# Engineering a nanobody against ribosomal protein uL23

The target is large ribosomal subunit protein uL23 from Nitrososphaeria.

Target sequence: MSKETTTKAAASAAEPKKEAPKKEANATAAPTISMTAEEATSLIIAPYVTEKTFNQIEKENKLAFIVAEKASKKEIIEAIQILYEAEATEVNTTRTIRGKKAFVRFKAPEGARDLATKLGLV

Starting nanobody, numbered sequentially along the chain: QVQLVESGGGPVEAGGSLRLSCAASGRTPGIATMAWFRQAPGKEREFLSVLRWHDGDASIADSVKGRFTMSRDPAKITVYLQMNGLKPEDTAVYYCAAVSFVLEDGVSDPSLYKDWGQGTQVTVSS

Co-folded model of the target and the binder:
């Protein structure tokens, strides 16, 4: 399942586009070149929804996810770009007994709401 | 599109047990929360239990706590509802529901679940 095939906005892996290997920029900050869709899918486990996170979509332009324990903020930003073609400006993570949560703020003004709609959250 | 198929219902005598199954197919990587509901004739759907797939955590509604348990088979993308000590008032159609995100609160609200099975009838005779 490359993209998603659920009713709507199946949050499945997106197919990565890989160009020729690049220098420096691809080493860390060039996620479209160094991370595959399969790797990105392993980092972003599922959207996480509570009343609080639902309100954050509108109030803070943020979406929350359960992510892999080992996922760094940089890797989460890269994975979001690869999977959803969305640019994140800020990621905050917290570890809880139910797993690692990532709160992702988007660059586009309604980015969180647009993605939430694609994922079937709203 | 996720498809959910319930099975395991049928007639049972009061005090008996049944195990319901709900198998998911289609785009199963998009399933993060699964739940059981039931609906008796003329009544609204009643929440019974919920399971979060990523960690296997499950909760049971107080009305059936101690008699019903929810579990999963990770190898098959299947959840189960074990029902013990069945009573005539447990007679209902039992539904499996799923959604692609992890629900922490509001789990008893049927409108939050995007995919539903067709249901399986459980009939408990006295």
């Amino acid at each position: 399942m490359s993209k998603e095939t659920t009713t709507k906005a199946a949050a499945s892996a997106a197919e990565p586009k890989k160009e020729a290997p690049k220098k420096e920029a691809n080493a860390t900050a060039a996620p479209t070149i160094s991370m595959t869709a399969e790797e990105a899918t392993s980092l972003i486990i599922a959207p996480y929804v509570t009343e609080k996170t639902f309100n954050q979509i509108e109030k803070e332009n943020k979406l929350a996810f359960i992510v892999a324990e080992k996922a760094s903020k940089k890797e989460i930003i890269e994975a979001i770009q690869i999977l959803y073609e969305a640019e994140a400006t800020e990621v905050n993570t917290t570890r809880t007994i139910r797993g690692k949560k990532a709160f992702v703020r988007f660059k586009a003004p309604e980015g969180a709401r647009d993605l939430a709609t694609k994922l079937g959250l709203v | 599109q996720v498809q959910l198929v319930e099975s395991g219902g049928g007639p049972v005598e009061a005090g008996g047990s049944l195990r319901l199954s709900c198998a998911a197919s289609g785009r199963t990587p998009g399933i993060a929360t699964m739940a059981w509901f039931r609906q008796a004739p003329g009544k609204e759907r009643e929440f019974l239990s919920v399971l979060r797939w990523h960690d296997g955590d499950a909760s049971i509604a107080d009305s059936v706590k101690g008699r019903f348990t929810m579990s999963r088979d990770p190898a098959k993308i299947t959840v189960y509802l074990q029902m013990n000590g069945l009573k005539p008032e447990d007679t209902a159609v039992y539904y499996c529901a799923a959604v692609s995100f992890v629900l922490e609160d509001g789990v008893s609200d049927p409108s939050l679940y995007k995919d539903w099975g067709q249901g399986t009838q459980v009939t408990v005779s006295s």

All structures and binding effects described here are computed, and none has been measured.

## Variant 1: R27N and F101Y

Together, R27N in CDR1 and F101Y in CDR3 are expected to hurt binding, so the starting design remains the incumbent. Binder Arg27 has no lasting contact with the target, while Phe101 rests against the target's nonpolar Pro47, Val49 and Leu121. Tyrosine keeps the ring and adds a hydroxyl. The variant cannot be placed reliably on the target, and neither replacement can be blamed alone.

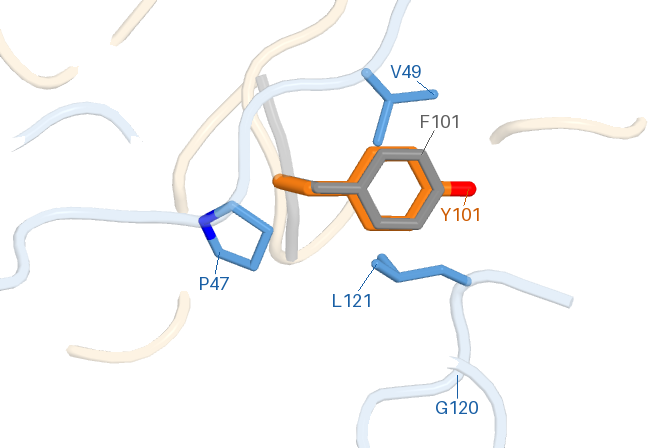
F101Y, with the old side chain in gray, the new one in orange, and target Pro47, Val49, Gly120 and Leu121 in blue. Dashes in these pictures mark polar contacts in a single prediction; the text counts only contacts that most of the models share.

## Variant 2: D55G and D105E

The predicted effect of D55G with D105E is strongly negative. In the incumbent, Asp55 of CDR2 grazes target Arg98. Binder Asp105, in CDR3, lies against target Thr50 and hydrogen-bonds to the backbone of Glu51, close to that residue's negative charge. Glycine may loosen CDR2, and a longer acid may fit poorly beside target Glu51, but no dependable model of the complex emerges to test either idea.

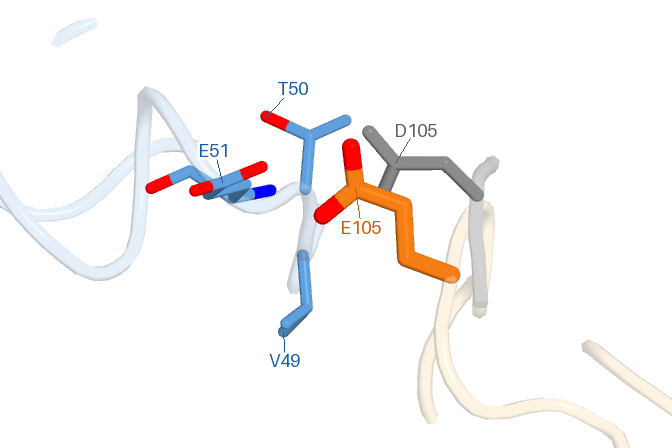
D105E beside target Val49, Thr50 and Glu51.

## Variant 3: F101Y and E104R

Pairing F101Y with E104R is expected to hurt badly. Binder Glu104 contacts target Tyr48 and Thr50, shares a backbone hydrogen bond with Val49, and forms a salt bridge with Arg98. The variant's position on the target is uncertain, but arginine would turn that electrostatic attraction into repulsion, a plausible cause of the loss.

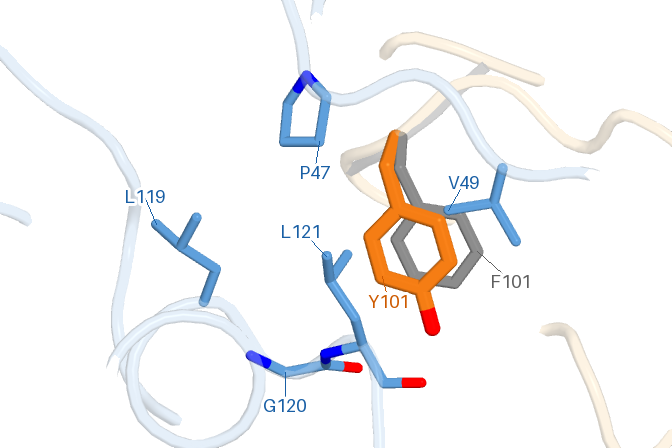
F101Y, with the variant superimposed on the earlier design's pose, near target Pro47, Val49, Leu119 and Leu121.

## Variant 4: R52W and F101Y

R52W with F101Y has a strongly positive predicted effect, and this variant becomes the incumbent. Binder Arg52, in CDR2, holds a positive charge near target Arg98. Tryptophan removes that charge and lays a broad ring against the arginine, which binder His54 now also touches. Binder Tyr101 keeps the contacts of phenylalanine. Relief of repulsion at position 52 is the likelier explanation, although that replacement is not tested alone.

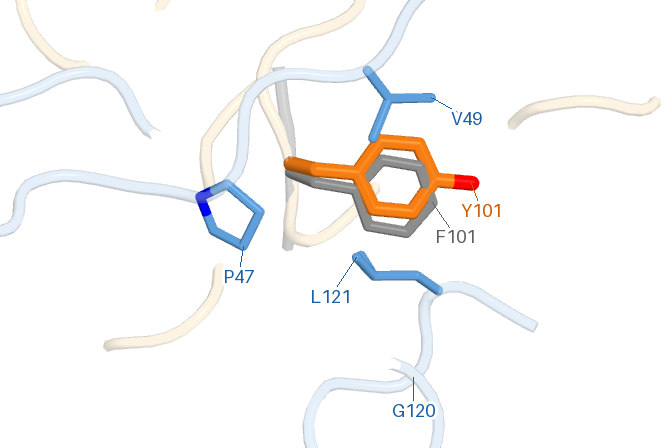
F101Y among target Pro47, Val49, Gly120 and Leu121.

## Variant 5: W52R, Y101F, S108G and K114S

The combination of W52R, Y101F, S108G and K114S is expected to hurt greatly. It undoes both accepted replacements, presumably restoring the repulsion with target Arg98. In the incumbent's CDR3, Ser108 has no stable contact and Lys114 only brushes target Gly120. With no trustworthy model of the new complex, their share in the loss is unknown.

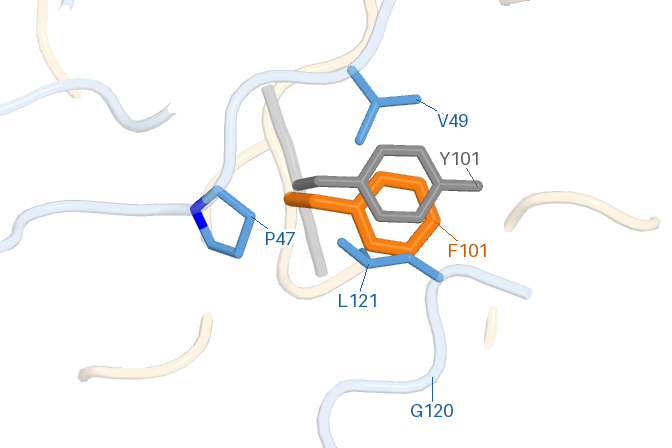
Y101F next to target Pro47, Val49, Gly120 and Leu121.

## Variant 6: H54E and V102M

For H54E with V102M, the predicted effect is sharply negative. Binder His54 sits against target Ile45, Ile66 and Arg98 and hydrogen-bonds to the Arg98 backbone. Binder Val102 pairs its backbone with target Pro47 and Val49 while touching Tyr48, Ile66 and Arg98. No clear binding arrangement is found for the variant. A carboxylate may be unwelcome beside the isoleucines, and the longer methionine may disturb the backbone pairing.

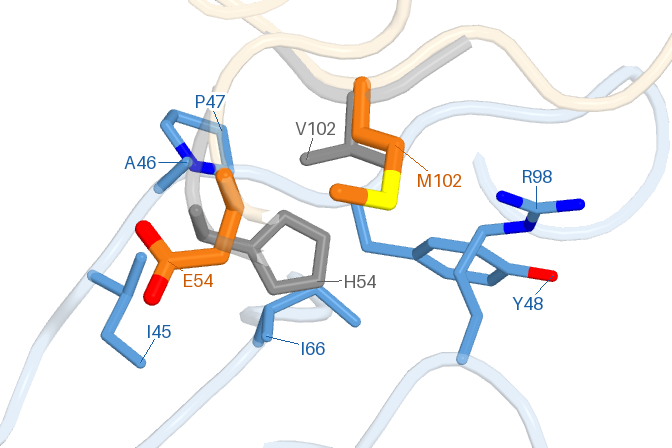
V102M and H54E with target Ile45, Pro47, Tyr48, Ile66 and Arg98.

## Variant 7: D55L and E104D

D55L and E104D are jointly expected to help, and both pass into the new incumbent. Binder Asp55, which by now forms a salt bridge with target Arg98, gives way to a leucine that packs against it. The shorter acid at binder position 104 keeps its own bridge to Arg98 and gains a hydrogen bond to target Tyr48, while losing the Thr50 contact and the Val49 backbone bond.

Target Arg98 also loses its packing with binder His54 and its bridge to binder Asp57. One well-placed acid with nonpolar support may suit this arginine better than a crowd of acids, though the two replacements cannot be judged separately here.

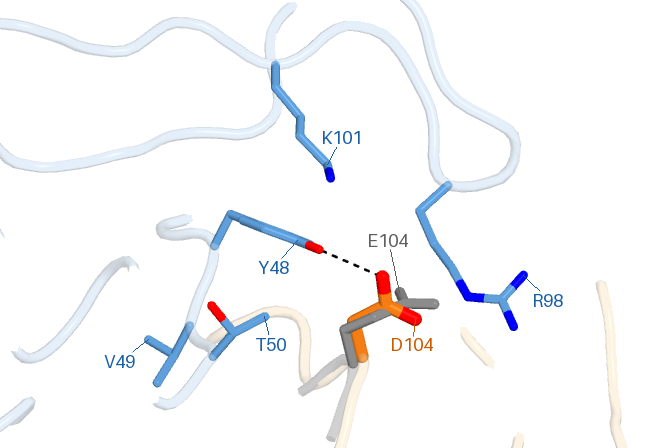
E104D near target Tyr48, Val49, Thr50, Arg98 and Lys101.

## Variant 8: H54D, Y101A, D104E and S111E

A large negative effect is predicted for H54D, Y101A, D104E and S111E together. Alanine removes the ring covering target Pro47, Val49 and Leu121, aspartate brings charge toward target Ile45 and Ile66, and glutamate at 104 may forfeit the hydrogen bond to target Tyr48. Binder Ser111 has no regular contact to lose. The complex is too uncertain to rank these possible causes.

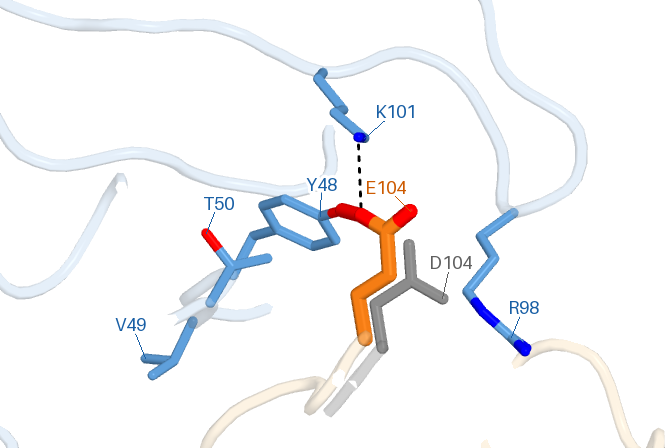
D104E alongside target Tyr48, Val49, Thr50, Arg98 and Lys101.

## Variant 9: S100N and V102I

The predicted effect of S100N with V102I is about neutral, so the incumbent stays. Binder Ser100 only skims target Ala46 and Pro47, whereas asparagine hydrogen-bonds to the backbone of Leu119, in a target helix. Binder Ile102 preserves valine's backbone pairing and packing and adds target Ala46. Extra contacts evidently need not improve predicted binding.

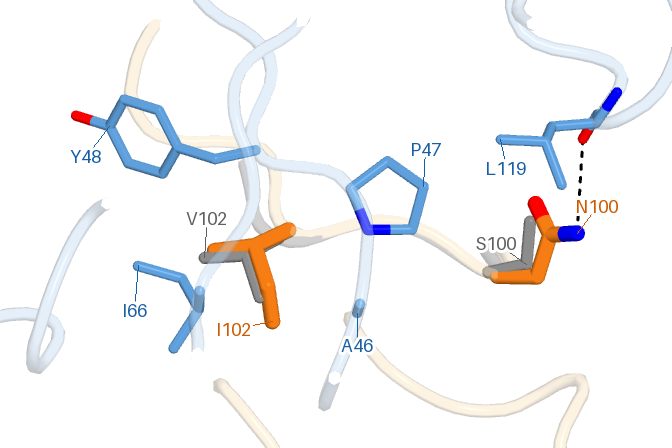
V102I and S100N with target Ala46, Pro47, Tyr48, Ile66 and Leu119.

## Variant 10: A58T and S100N

A58T with S100N is expected to make little difference, and the pair is not adopted. Binder position 58, in CDR2, has no persistent contact as either residue. Binder Asn100 again reaches the backbone of target Leu119, and binder Asp57 regains its bridge to target Arg98. These polar bonds may only repay the cost of displacing water.

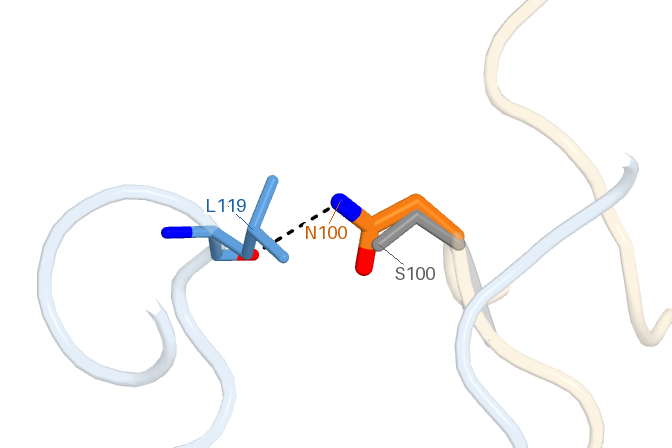
S100N beside target Leu119.

## Variant 11: H54Y and V102L

Introducing H54Y and V102L is expected to hurt severely. The variant finds no convincing placement, so any explanation is tentative. Tyrosine may be too large to reproduce histidine's bond to the backbone of target Arg98. Leucine lacks the beta branching of valine and isoleucine, which favors the extended conformation suited to pairing with target Pro47 and Val49.

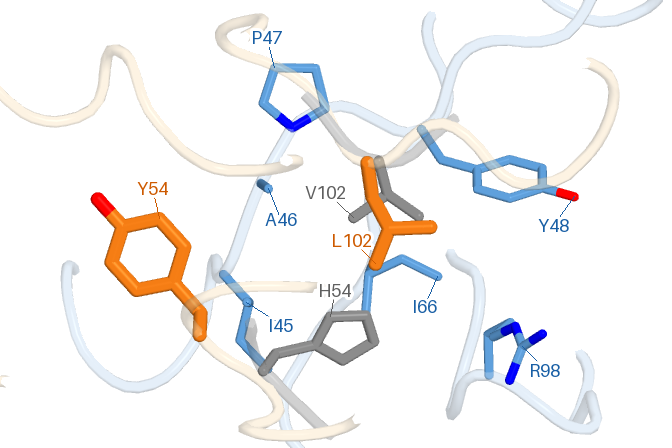
V102L and H54Y among target Ile45, Pro47, Tyr48, Ile66 and Arg98.

## Variant 12: V99L, S100N, V102I and S108G

With V99L, S100N, V102I and S108G, the predicted effect is positive, and all four CDR3 replacements enter the incumbent. Binder Asn100 bonds to the backbone of target Leu119, binder Ile102 adds target Ala46, and binder Asp57 bridges to target Arg98.

All these contacts also occur in neutral variants, so they do not by themselves explain the gain. The difference from variant 9 is binder Leu99 and Gly108, neither of which steadily touches the target. One or both may act through the shape of the loop.

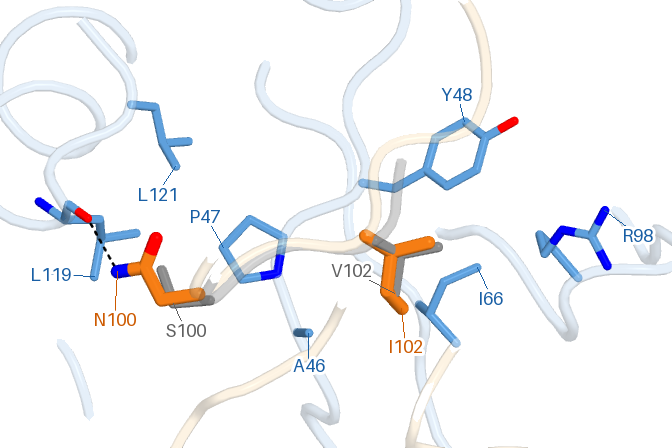
V102I and S100N near target Ala46, Pro47, Tyr48, Ile66 and Leu119.

## Variant 13: Y101R and D104V

Y101R and D104V together have a heavily negative predicted effect. Arginine brings a charge to the nonpolar patch of target Pro47, Val49 and Leu121. Valine can supply neither the hydrogen bond to target Tyr48 nor the salt bridge to Arg98. Either change could account for the lack of a well-defined complex.

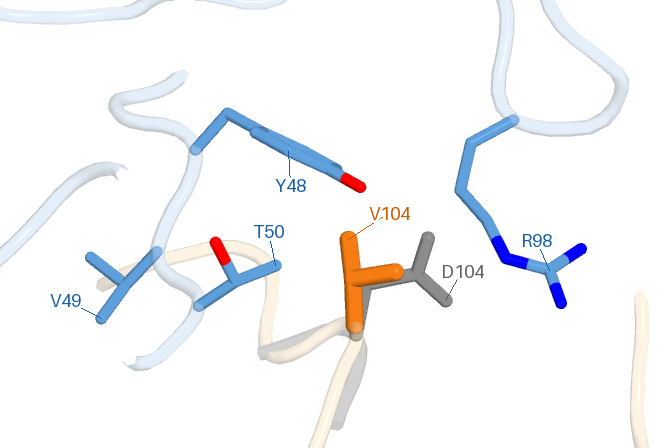
D104V, with the variant superimposed on the earlier design's pose, beside target Tyr48, Val49, Thr50 and Arg98.

## Variant 14: H54K and D105E

H54K combined with D105E is expected to hurt a great deal. Binder Lys54 still touches target Ile45, as binder Leu55 now does, but hydrogen-bonds to the backbone of Ile45 instead of Arg98. Binder Glu105 keeps target Thr50 but loses the bond to the Glu51 backbone. The backbone bond between binder Asp104 and target Val49, present in the incumbent, also disappears. The longer side chains seem to displace precisely positioned hydrogen bonds.

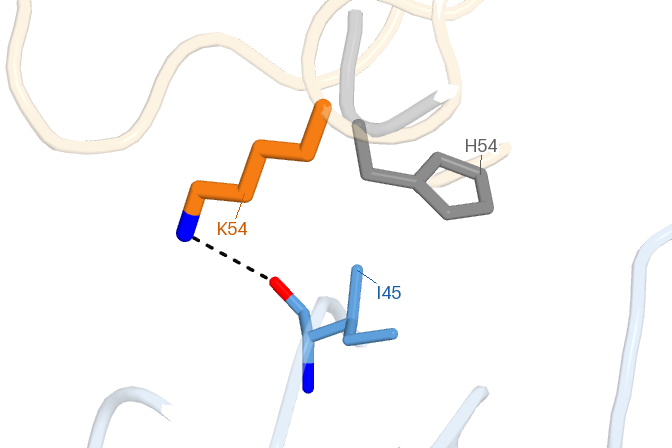
H54K beside target Ile45, with the old binder superimposed on the new pose.

## Variant 15: D104E and K114S

The predicted effect of D104E with K114S is negative, and the incumbent stands. Binder Glu104 keeps the bridge to target Arg98 and the backbone bond to Val49, and it adds Thr50, but it no longer hydrogen-bonds to Tyr48. Serine at binder position 114 loses the bond that the incumbent's lysine makes to the backbone of target Gly120. Either loss may matter.

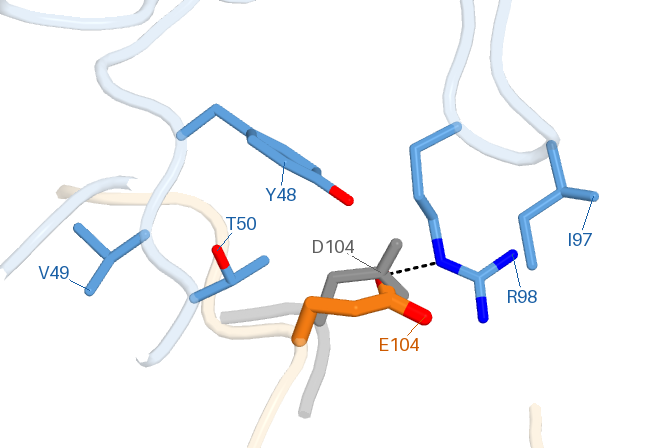
D104E with target Tyr48, Val49, Thr50, Ile97 and Arg98.

## The resulting design

Variant 12 is the best overall, carrying R52W, D55L, V99L, S100N, F101Y, V102I, E104D and S108G. Its predicted binding is far better than that of the starting nanobody, and its interface is modelled with confidence.

Final sequence: QVQLVESGGGPVEAGGSLRLSCAASGRTPGIATMAWFRQAPGKEREFLSVLWWHLGDASIADSVKGRFTMSRDPAKITVYLQMNGLKPEDTAVYYCAALNYILDDGVGDPSLYKDWGQGTQVTVSS

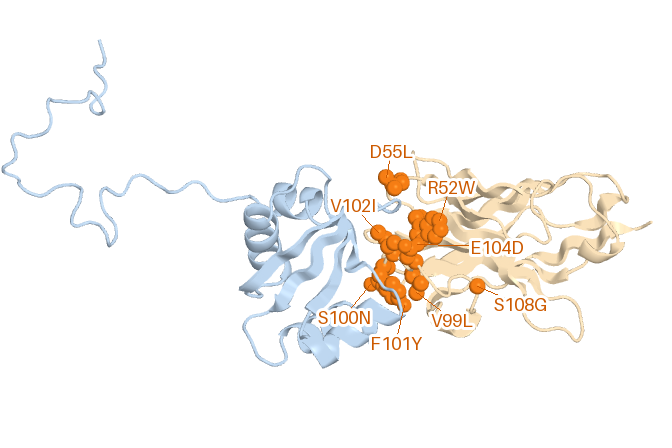
The final complex, with the target in pale blue, the binder in pale orange, and side chains that differ from the start as orange spheres.

## What this target wants from a binder

The predictions favor a CDR3 that pairs its backbone with target Pro47 and Val49. That arrangement suits an aromatic ring at binder position 101 and a beta-branched valine or isoleucine at 102. Short acids are preferred at 104, facing target Tyr48 and Arg98, and at 105, facing target Thr50 and the Glu51 backbone. Binder Asn100 and Lys114 add hydrogen bonds near the target's C terminus, though their individual value is unproven.

Around target Arg98, the favored CDR2 offers nonpolar packing from Trp52 and Leu55, a hydrogen bond from His54 to the target backbone, and a salt bridge from Asp57.

The predictions disfavor variants with positive charge at binder position 52 or 104, no ring at 101, leucine or methionine at 102, glutamate at 105, or any of the tested substitutes for His54. Because replacements always come in groups, each of these preferences remains an inference.